Engineer: How does a small protein grip a surface where greasy side chains sit among charges and exposed loop backbone? It has to cover the nonpolar parts without stranding polar groups away from water. That is the problem at this site on FtsY, the signal recognition particle receptor, from an unclassified Candidatus Micrarchaeota archaeon.

The target sequence, possibly a single domain, is: MFTGSVTIGEGEVQPLFDDLRIALLESDVSLDTTEYLIGDLHRRLVGRQIARGQVNDAVKNEVKLALLDLFGGKKDFLKEASGKTKPVKILFLGPNGAGKTTTIAKMAFLLQQKGFKSVIAASDTFRAAAIEQAALHGEKLGVKVIKHQYGADPAAVAFDAIAHAKAEKIDFVLIDTAGRQDTNVNLIKEMEKINRVIQPDYKIFVGESIAGHALIEQAKKFHETVGLDGLVLTKLDADAKGGTAFSIAHDLKTPILFIGMGQEYGDLKPFDPEWLVNNVLS

The starting design, a 92-residue minibinder, is: SELERAIRRVRLFYRVFSEEYGKEFAELDGKLSPELQEERAEKAWEVFSEVIEKLEKVGDDEEEQRRIINEGLRKLLDEFREKYEEAEREAR

Co-folded model of the target and the binder:
């Protein structure tokens, strides 16, 4: 005579799924990603036998696990990258105004705090403001910035930065490239040249989390064109719940490596999926 | 191959830009407002795109390629010299 379990039916979980759907949509998770998650939860829960008095805890746990599974587990980018042949070459991509140059500076600061040396290549050669901002960041951080004149070949700037890094035994080369919001066909030719000459170890897309669907579309086009190794989401402190990250993880299959949470050099943080999931569920 | 030809076209564009126009653009840049510098950067990508498309149509004739590149870069330079002069007249 053992009556200590129940089978979870659809009627028992439907109110939870309705509430969760609303919470996810209010956090700016896309409709497609929300419905995927609800469908995944249905598969995880309906028909399961669970001990009486443990149903609520089991359901909460499965919700948390389903959200975490979107991100594929925590990655330690710096541990992986530091194991590659030095200098490790990182090409930063993404639209103008997404905070790419600032993100590169924050990365240089993070590397410096971890005991690594880096050099910055100011390869956005059509934008005086980008070159000047990179130089100012380098001065503040004590990080060398390789720059040429306006209209210089971006690949030549990056090549010189790599040569400098080899000569000085520098660990990382951080390459700041031109970005456009449109995915112009001729930008592809420039990127193919950079890829052939430089052969970067990592191609990292920098985008604003608050751009939502536009970010996803831009990142997809870059990924199809050159292949992305990771994402940095900027201005996440302006995204109230951070739900856009779930949609990005679902749609792109490219890991989120770092998040930008403010304007200080220390405000670039390794992405922690558990922190984000707890924030959305709170 | 087609990729190698594409790379040579891009390389030629930057060589002409930096070697033949670099001083003039640097002097102009020193005069432009930050707003105009950003507008120039956006227009430079439009010129790059237009020039590369034209180069794809003329084959490997380097003299003709250089003529097309010079035409695009001269137009860009002249456009922003005029915008600088207009902005100076409005400020007076």
């Amino acid at each position: 005579m053992f009556t200590g379990s129940v089978t979870i039916g659809e009627g028992e979980v439907q109110p939870l799924f309705d509430d969760l759907r609303i919470a996810l949509l209010e956090s700016d998770v896309s409709l497609d990603t929300t419905e995927y998650l609800i469908g995944d939860l249905h598969r995880r829960l309906v028909g399961r036998q669970i001990a009486r008095g443990q149903v609520n805890d089991a359901v909460k746990n499965e919700v948390k696990l389903a959200l975490l599974d979107l991100f594929g587990g925590k990655k330690d980018f710096l541990k992986e990258a530091s194991g590659k042949t030095k200098p490790v070459k990182i090409l930063f991509l993404g639209p103008n105004g997404a905070g790419k140059t600032t993100t590169i500076a924050k990365m240089a600061f993070l590397l410096q705090q971890k005991g690594f040396k880096s050099v910055i290549a100011a390869s956005d050669t059509f934008r005086a403001a980008a070159i000047e901002q990179a130089a100012l960041h380098g001065e503040k951080l004590g990080v060398k910035v390789i720059k040429h004149q306006y209209g210089a070949d971006p690949a030549a700037v990056a090549f010189d930065a790599i040569a400098h890094a080899k000569a000085e035994k520098i660990d990382f080369v951080l390459i700041d490239t031109a970005g456009r919001q449109d995915t112009n066909v001729n930008l592809i030719k420039e990127m193919e040249k950079i890829n052939r000459v430089i052969q970067p170890d990592y191609k990292i897309f920098v985008g604003e989390s608050i751009a939502g669907h536009a970010l996803i579309e831009q990142a997809k086009k870059f990924h199809e064109t050159v292949g992305l190794d990771g994402l940095v989401l900027t201005k996440l402190d302006a995204d109230a719940k951070g739900g856009t990250a779930f949609s990005i993880a679902h749609d792109l299959k490219t890991p989120i490596l770092f998040i930008g949470m403010g304007q200080e050099y220390g405000d670039l943080k390794p992405f922690d999926p558990e922190w984000l999931v707890n924030n959305v569920l709170s | 191959s087609e990729l190698e030809r594409a790379i040579r076209r891009v390389r030629l564009f930057y060589r002409v830009f930096s070697e033949e126009y670099g001083k003039e653009f640097a002097e102009l840049d020193g005069k432009l407002s930050p707003e105009l510098q950003e507008e120039r950067a956006e227009k430079a990508w439009e010129v790059f795109s237009e020039v590369i498309e034209k180069l794809e149509k003329v084959g490997d004739d380097e003299e003709e390629q250089r003529r097309i590149i010079n035409e695009g870069l001269r137009k860009l330079l002249d456009e922003f010299r005029e915008k600088y002069e207009e902005a100076e007249r409005e400020a007076r």

Analyst: Every structure here is computed, and every effect on binding is a call from how a prediction model scores the interface, with nothing measured. The binder meets the site with its first two helices. Each round is compared with the working design, the best one so far.

Engineer: Round 1 is F to H at position 13, in helix 1. The phenylalanine only grazes target F126. What happens?

Analyst: The variant ranks worse and is dropped. The model cannot place it confidently, so there are no new contacts to interpret. Histidine is more polar and may support the nearby packing less well, but that is a guess.

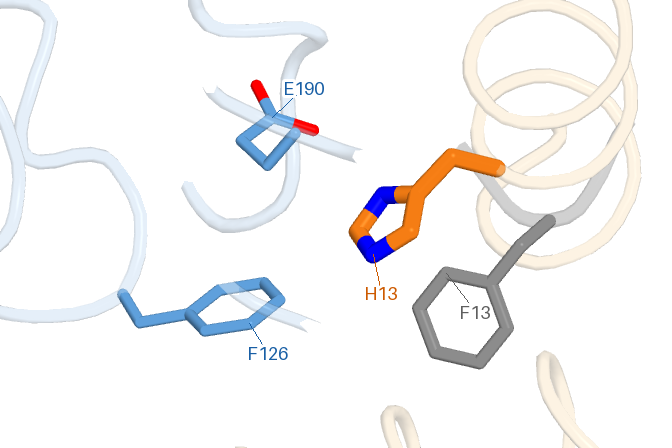
F to H at position 13, overlaid on the earlier pose near target F126 and E190, with the old side chain gray, the new one orange and target residues blue. Only one of the repeated predictions is pictured each time, with dashes for its possible hydrogen bonds; the description keeps to bonds found in a majority of the models.

Engineer: Round 2 is S to G at position 18, also in helix 1, where the serine rests against target Q149.

Analyst: Predicted binding is essentially unchanged, so serine stays. Glycine makes no steady contact with the target, which suggests that the serine contributes little.

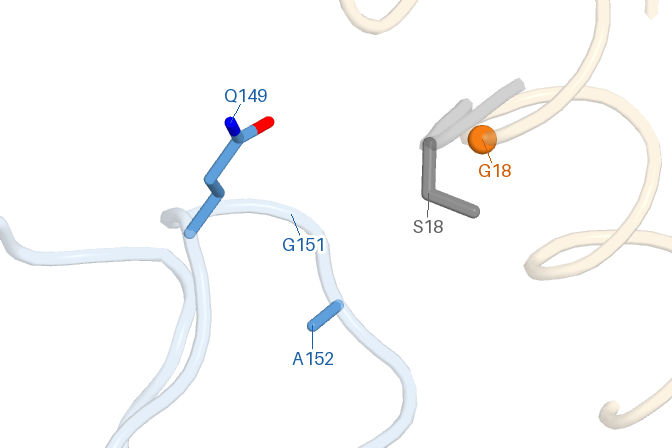
S to G at position 18, with target Q149, G151 and A152.

Engineer: Round 3 is E to A at position 56, in helix 2. The glutamate forms a salt bridge with target K189.

Analyst: This ranks better and becomes the working design. Alanine has no lasting target contact, so the contacts don't explain the gain. An exposed salt bridge can be worth little, since water solvates both charges well, and alanine's preference for helices may help.

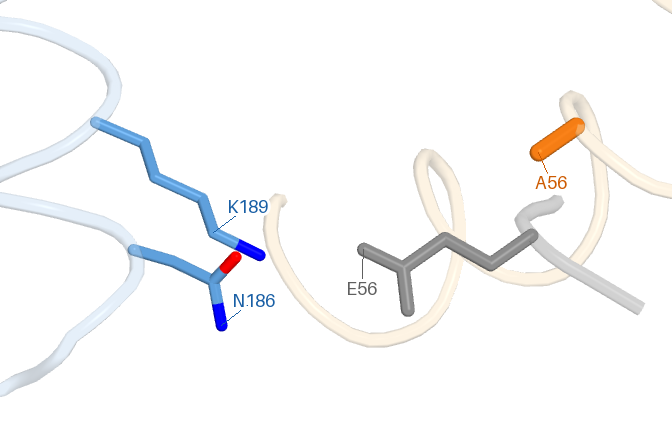
E to A at position 56, with target N186 and K189.

Engineer: In round 4, the edit is F to D at position 48. That helix 2 ring lies against target N186.

Analyst: The variant is predicted to bind far more weakly, and F48 stays. No reliable pose emerges. Aspartate probably costs twice, by removing a broad nonpolar surface and by bringing a negative charge near target E190.

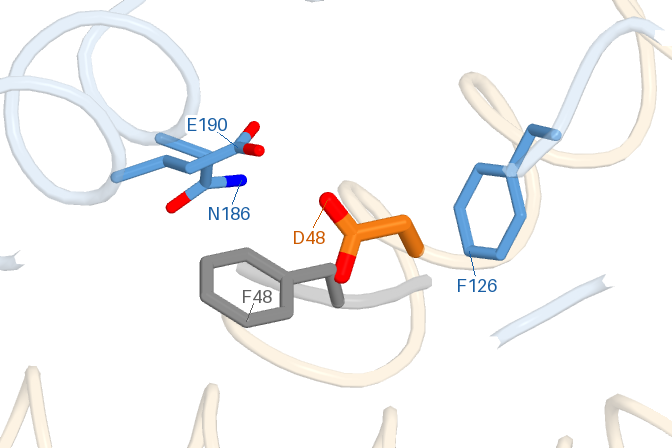
F to D at position 48, with target F126, N186 and E190.

Engineer: Round 5 combines S to Q at position 18 with R to L at position 40, in helix 2. In the working design, the serine hydrogen-bonds to target Q149 and touches it and G151. The arginine hydrogen-bonds to the backbone of target F126.

Analyst: The pair is superior by the score, and both edits carry forward. Q18 still packs and hydrogen-bonds with Q149, and now also bonds to the backbone of target Y150 and G151. L40 just brushes Y150. Binder I7, D29 and A41 gain packing on target V197, Y150 and F126 respectively, while F48 leaves N186. Glutamine's reach plausibly suits the exposed loop backbone, but neither edit can take the credit alone.

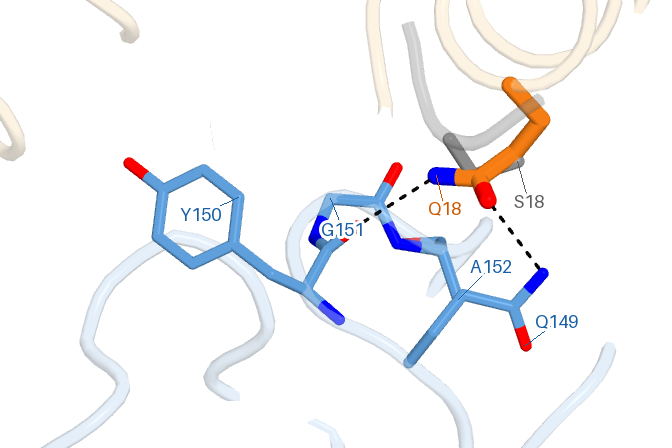
S to Q at position 18, with target Q149, Y150, G151 and A152.

Engineer: Round 6 is E to Q at position 38, a helix 2 glutamate salt-bridged to target R127.

Analyst: Predicted binding is reduced, so the glutamate remains. Glutamine still hydrogen-bonds to R127 and has nearly the same shape, which points to the charge as the useful feature. The predictions value this salt bridge more than the one at position 56.

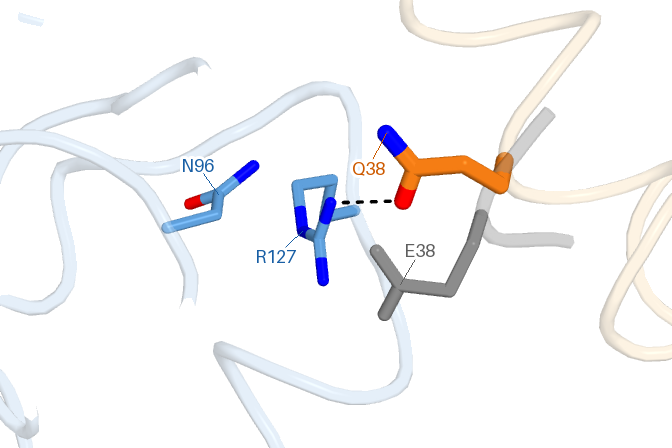
E to Q at position 38, with target N96 and R127.

Engineer: What about round 7, F to Y at position 17? This helix 1 ring sits against target F126, Y150 and G151.

Analyst: It ranks far worse and is set aside. Tyrosine keeps F126 and G151 but loses Y150. Binder Q18 also loses its packing on Q149 and its bonds to the loop backbone, although W45 gains target P154. The added hydroxyl probably lacks room or a partner, and unsettles the fit along the loop.

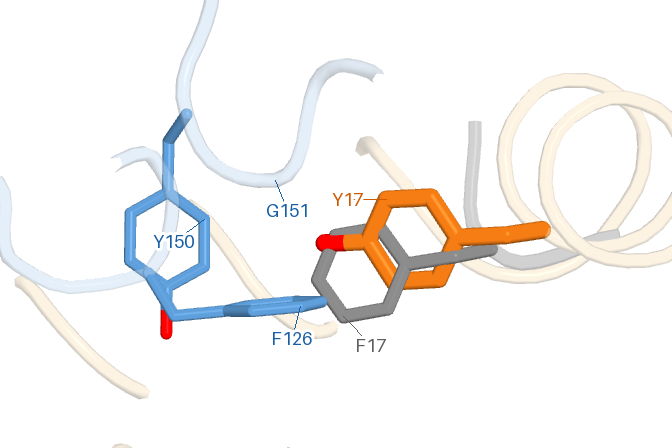
F to Y at position 17, with target F126, Y150 and G151.

Engineer: Round 8 pairs R to I at position 11, in helix 1, with E to D at position 53, in helix 2. The arginine barely reaches target D153, and the glutamate skims target N186.

Analyst: Together they are inferior by the score, and neither is kept. The binder adopts a different pose. I11 packs against target D19, L20 and A23, while D53 hydrogen-bonds to target N56 and pairs with K60, close to the like charge of D57. An exposed isoleucine may invite a competing docking arrangement, though the two edits cannot be separated.

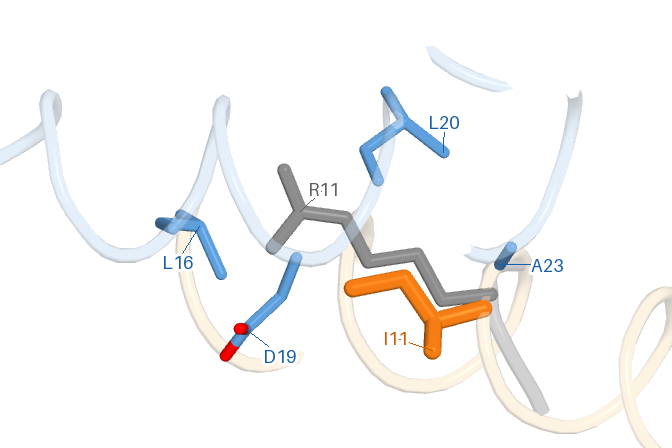
R to I at position 11, with the old binder overlaid on the new pose, beside target L16, D19, L20 and A23.

Engineer: Round 9 is Y to F at position 14, in helix 1. The tyrosine lies across target A152, D153 and P154.

Analyst: The variant is predicted to bind more tightly and takes over as the working design. Phenylalanine retains those contacts and adds target F126, while binder W45 picks up P154. The tyrosine's starting hydrogen bond to target E190 is already absent before this edit, so shedding the hydroxyl likely lets the ring settle among nonpolar neighbors at little cost.

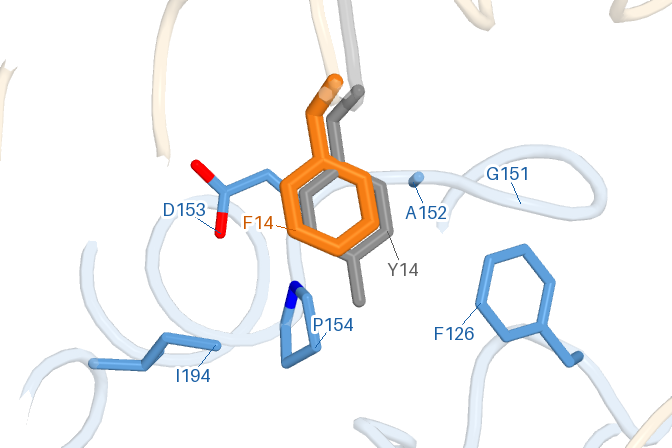
Y to F at position 14, with target F126, G151, A152, D153, P154 and I194.

Engineer: Round 10 is W to D at position 45. This helix 2 tryptophan contacts target F126, P154, A178, L187 and M191.

Analyst: Predicted binding is greatly reduced, and the tryptophan stays. Aspartate forms salt bridges with target R127 and R180, while binder E42 stops packing on R180. The new charge pairs apparently cannot repay the loss of a large ring filling a hydrophobic pocket.

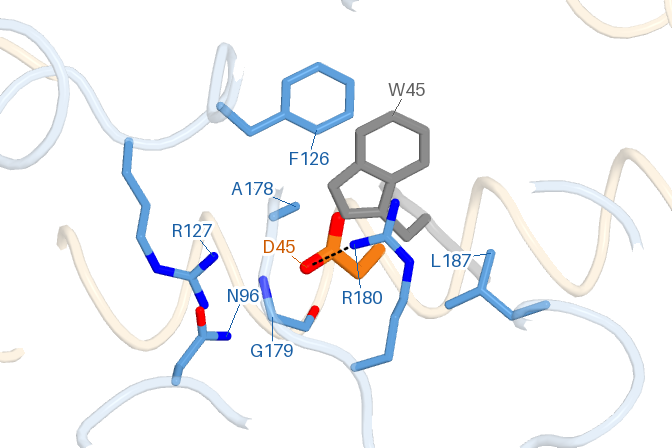
W to D at position 45, with target N96, F126, R127, A178, G179, R180 and L187.

Engineer: Round 11 makes two edits in helix 1, R to D at position 11 and F to Y at position 25. The arginine is at the edge of target D153, and the phenylalanine leans on target Y150.

Analyst: The combination is predicted to be very harmful and is discarded. D11 pairs with target K193 but sits near the negative D153. Y25 keeps Y150, packs on F126 and hydrogen-bonds to its backbone. Binder F17 and D29 lose Y150, and V10 shifts from target I194 to K193. Charge repulsion or a disruptive hydroxyl could each be responsible.

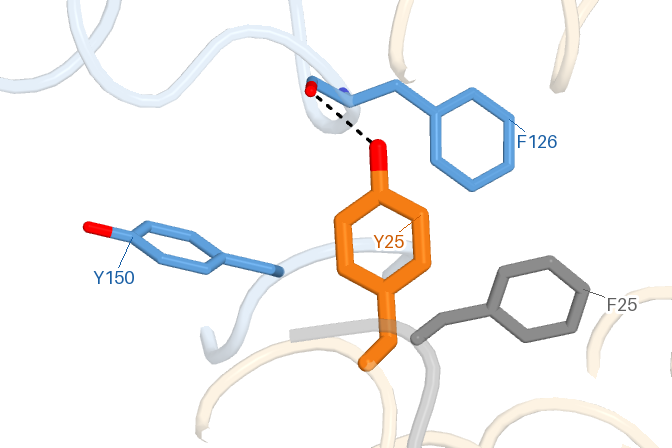
F to Y at position 25, with target F126 and Y150.

Engineer: Round 12 is F to L at position 25 alone, again replacing the ring that rests on target Y150.

Analyst: It ranks about level, so the working design keeps F25. Leucine hardly reaches Y150, binder F14 gains target G151, and E42 loses its packing on R180. An aromatic ring seems dispensable here, at least when the replacement is nonpolar.

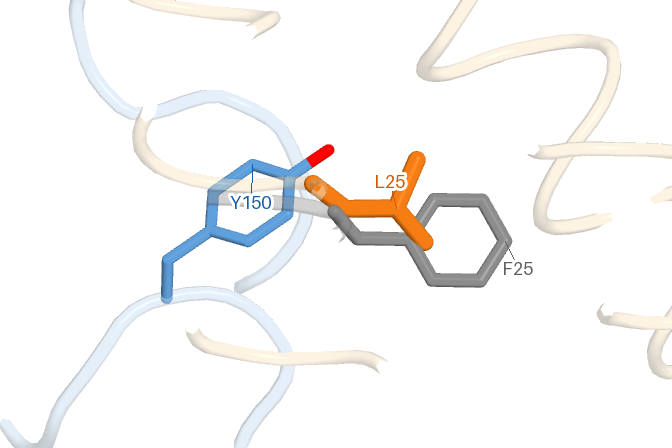
F to L at position 25, with target Y150.

Engineer: Round 13 joins D to L at position 29, in helix 1, with E to D at position 46, in helix 2. The aspartate sits against target Y150, and the glutamate has only a glancing contact with target Q181.

Analyst: This pair is far inferior by the score, and both are dropped. The pose is too uncertain for contacts to explain why. Leucine removes a polar group beside Y150, and aspartate favors helices less than glutamate does, so either might matter.

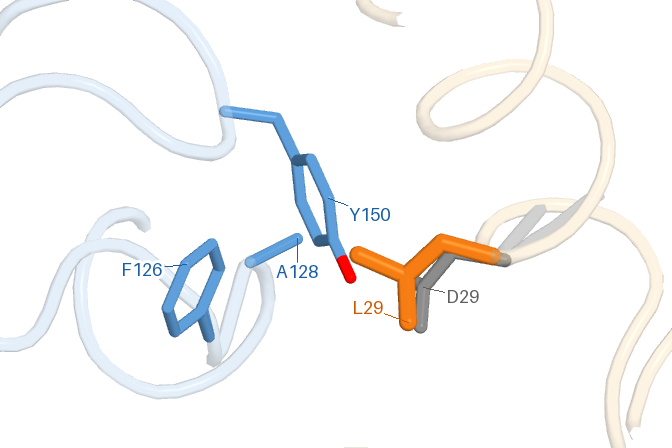
D to L at position 29, overlaid on the earlier pose, with target F126, A128 and Y150.

Engineer: Round 14 is L to Y at position 3, near the start of helix 1, where the leucine lies against target R196.

Analyst: The edit is predicted to be harmless, but with no clear gain, leucine remains. Tyrosine packs on the same arginine, while binder E42 loses its packing on target R180. This edge of the interface probably has room for either side chain.

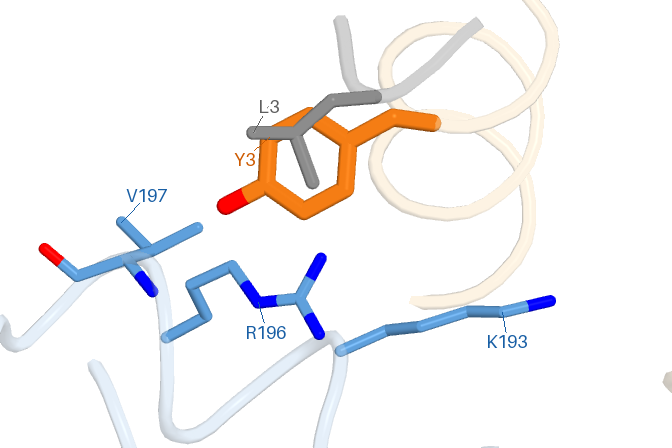
L to Y at position 3, with target K193, R196 and V197.

Engineer: Round 15 is Q to H at position 18. The glutamine hydrogen-bonds to the backbone of target Y150 and G151.

Analyst: Histidine ranks worse, so glutamine stays. H18 packs and hydrogen-bonds with target Q149 instead, and binder F14 gains G151. Serine and glycine ranking alike already suggests that contact with Q149 is worth little. The likelier benefit comes from reaching the loop backbone, which the flexible amide manages and the stiffer ring does not.

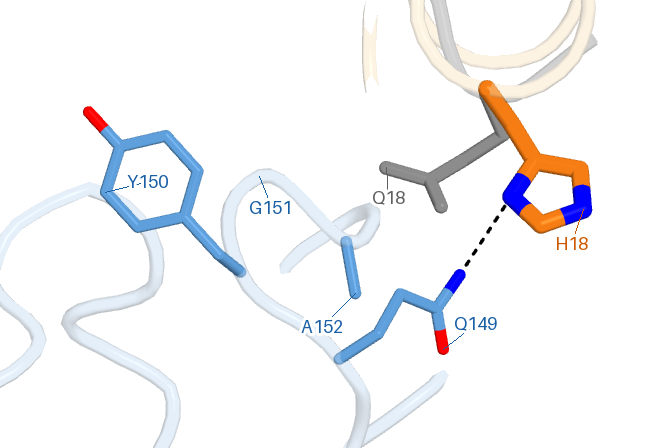
Q to H at position 18, with target Q149, Y150, G151 and A152.

Engineer: Which design comes out best overall?

Analyst: The one from round 9, which ranks far better than the start and has a confidently predicted interface. It carries Y to F at position 14, S to Q at 18, R to L at 40 and E to A at 56.

Its sequence is: SELERAIRRVRLFFRVFQEEYGKEFAELDGKLSPELQEELAEKAWEVFSEVIEKLAKVGDDEEEQRRIINEGLRKLLDEFREKYEEAEREAR

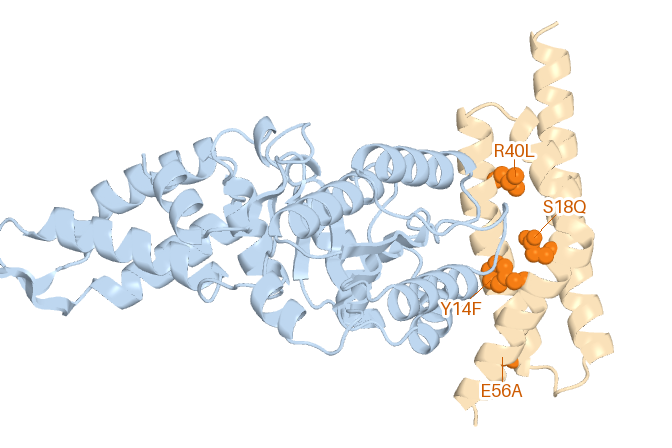
The whole final complex, with the target pale blue, the binder pale orange and side chains that differ from the start as orange spheres.

Engineer: So what does this target want from a binder?

Analyst: The predictions favor an aromatic core around target F126, made of binder F14, F17 and W45, with the tryptophan reaching toward target L187 and M191. Binder F48, which ends up against target I194, belongs with that nonpolar group. Around it, they favor glutamine at binder position 18 for the loop backbone and a negative charge at 38 for target R127. Binder E42 also pairs with target R180, though it is never varied.

They tolerate tyrosine at binder position 3 and leucine at 25, and prefer alanine to glutamate at 56. They disfavor hydroxyls on the rings at 14 and 17, histidine at 13 or 18, and aspartate at 45 or 48, where even new salt bridges, as seen at 45, do not make up for lost nonpolar packing.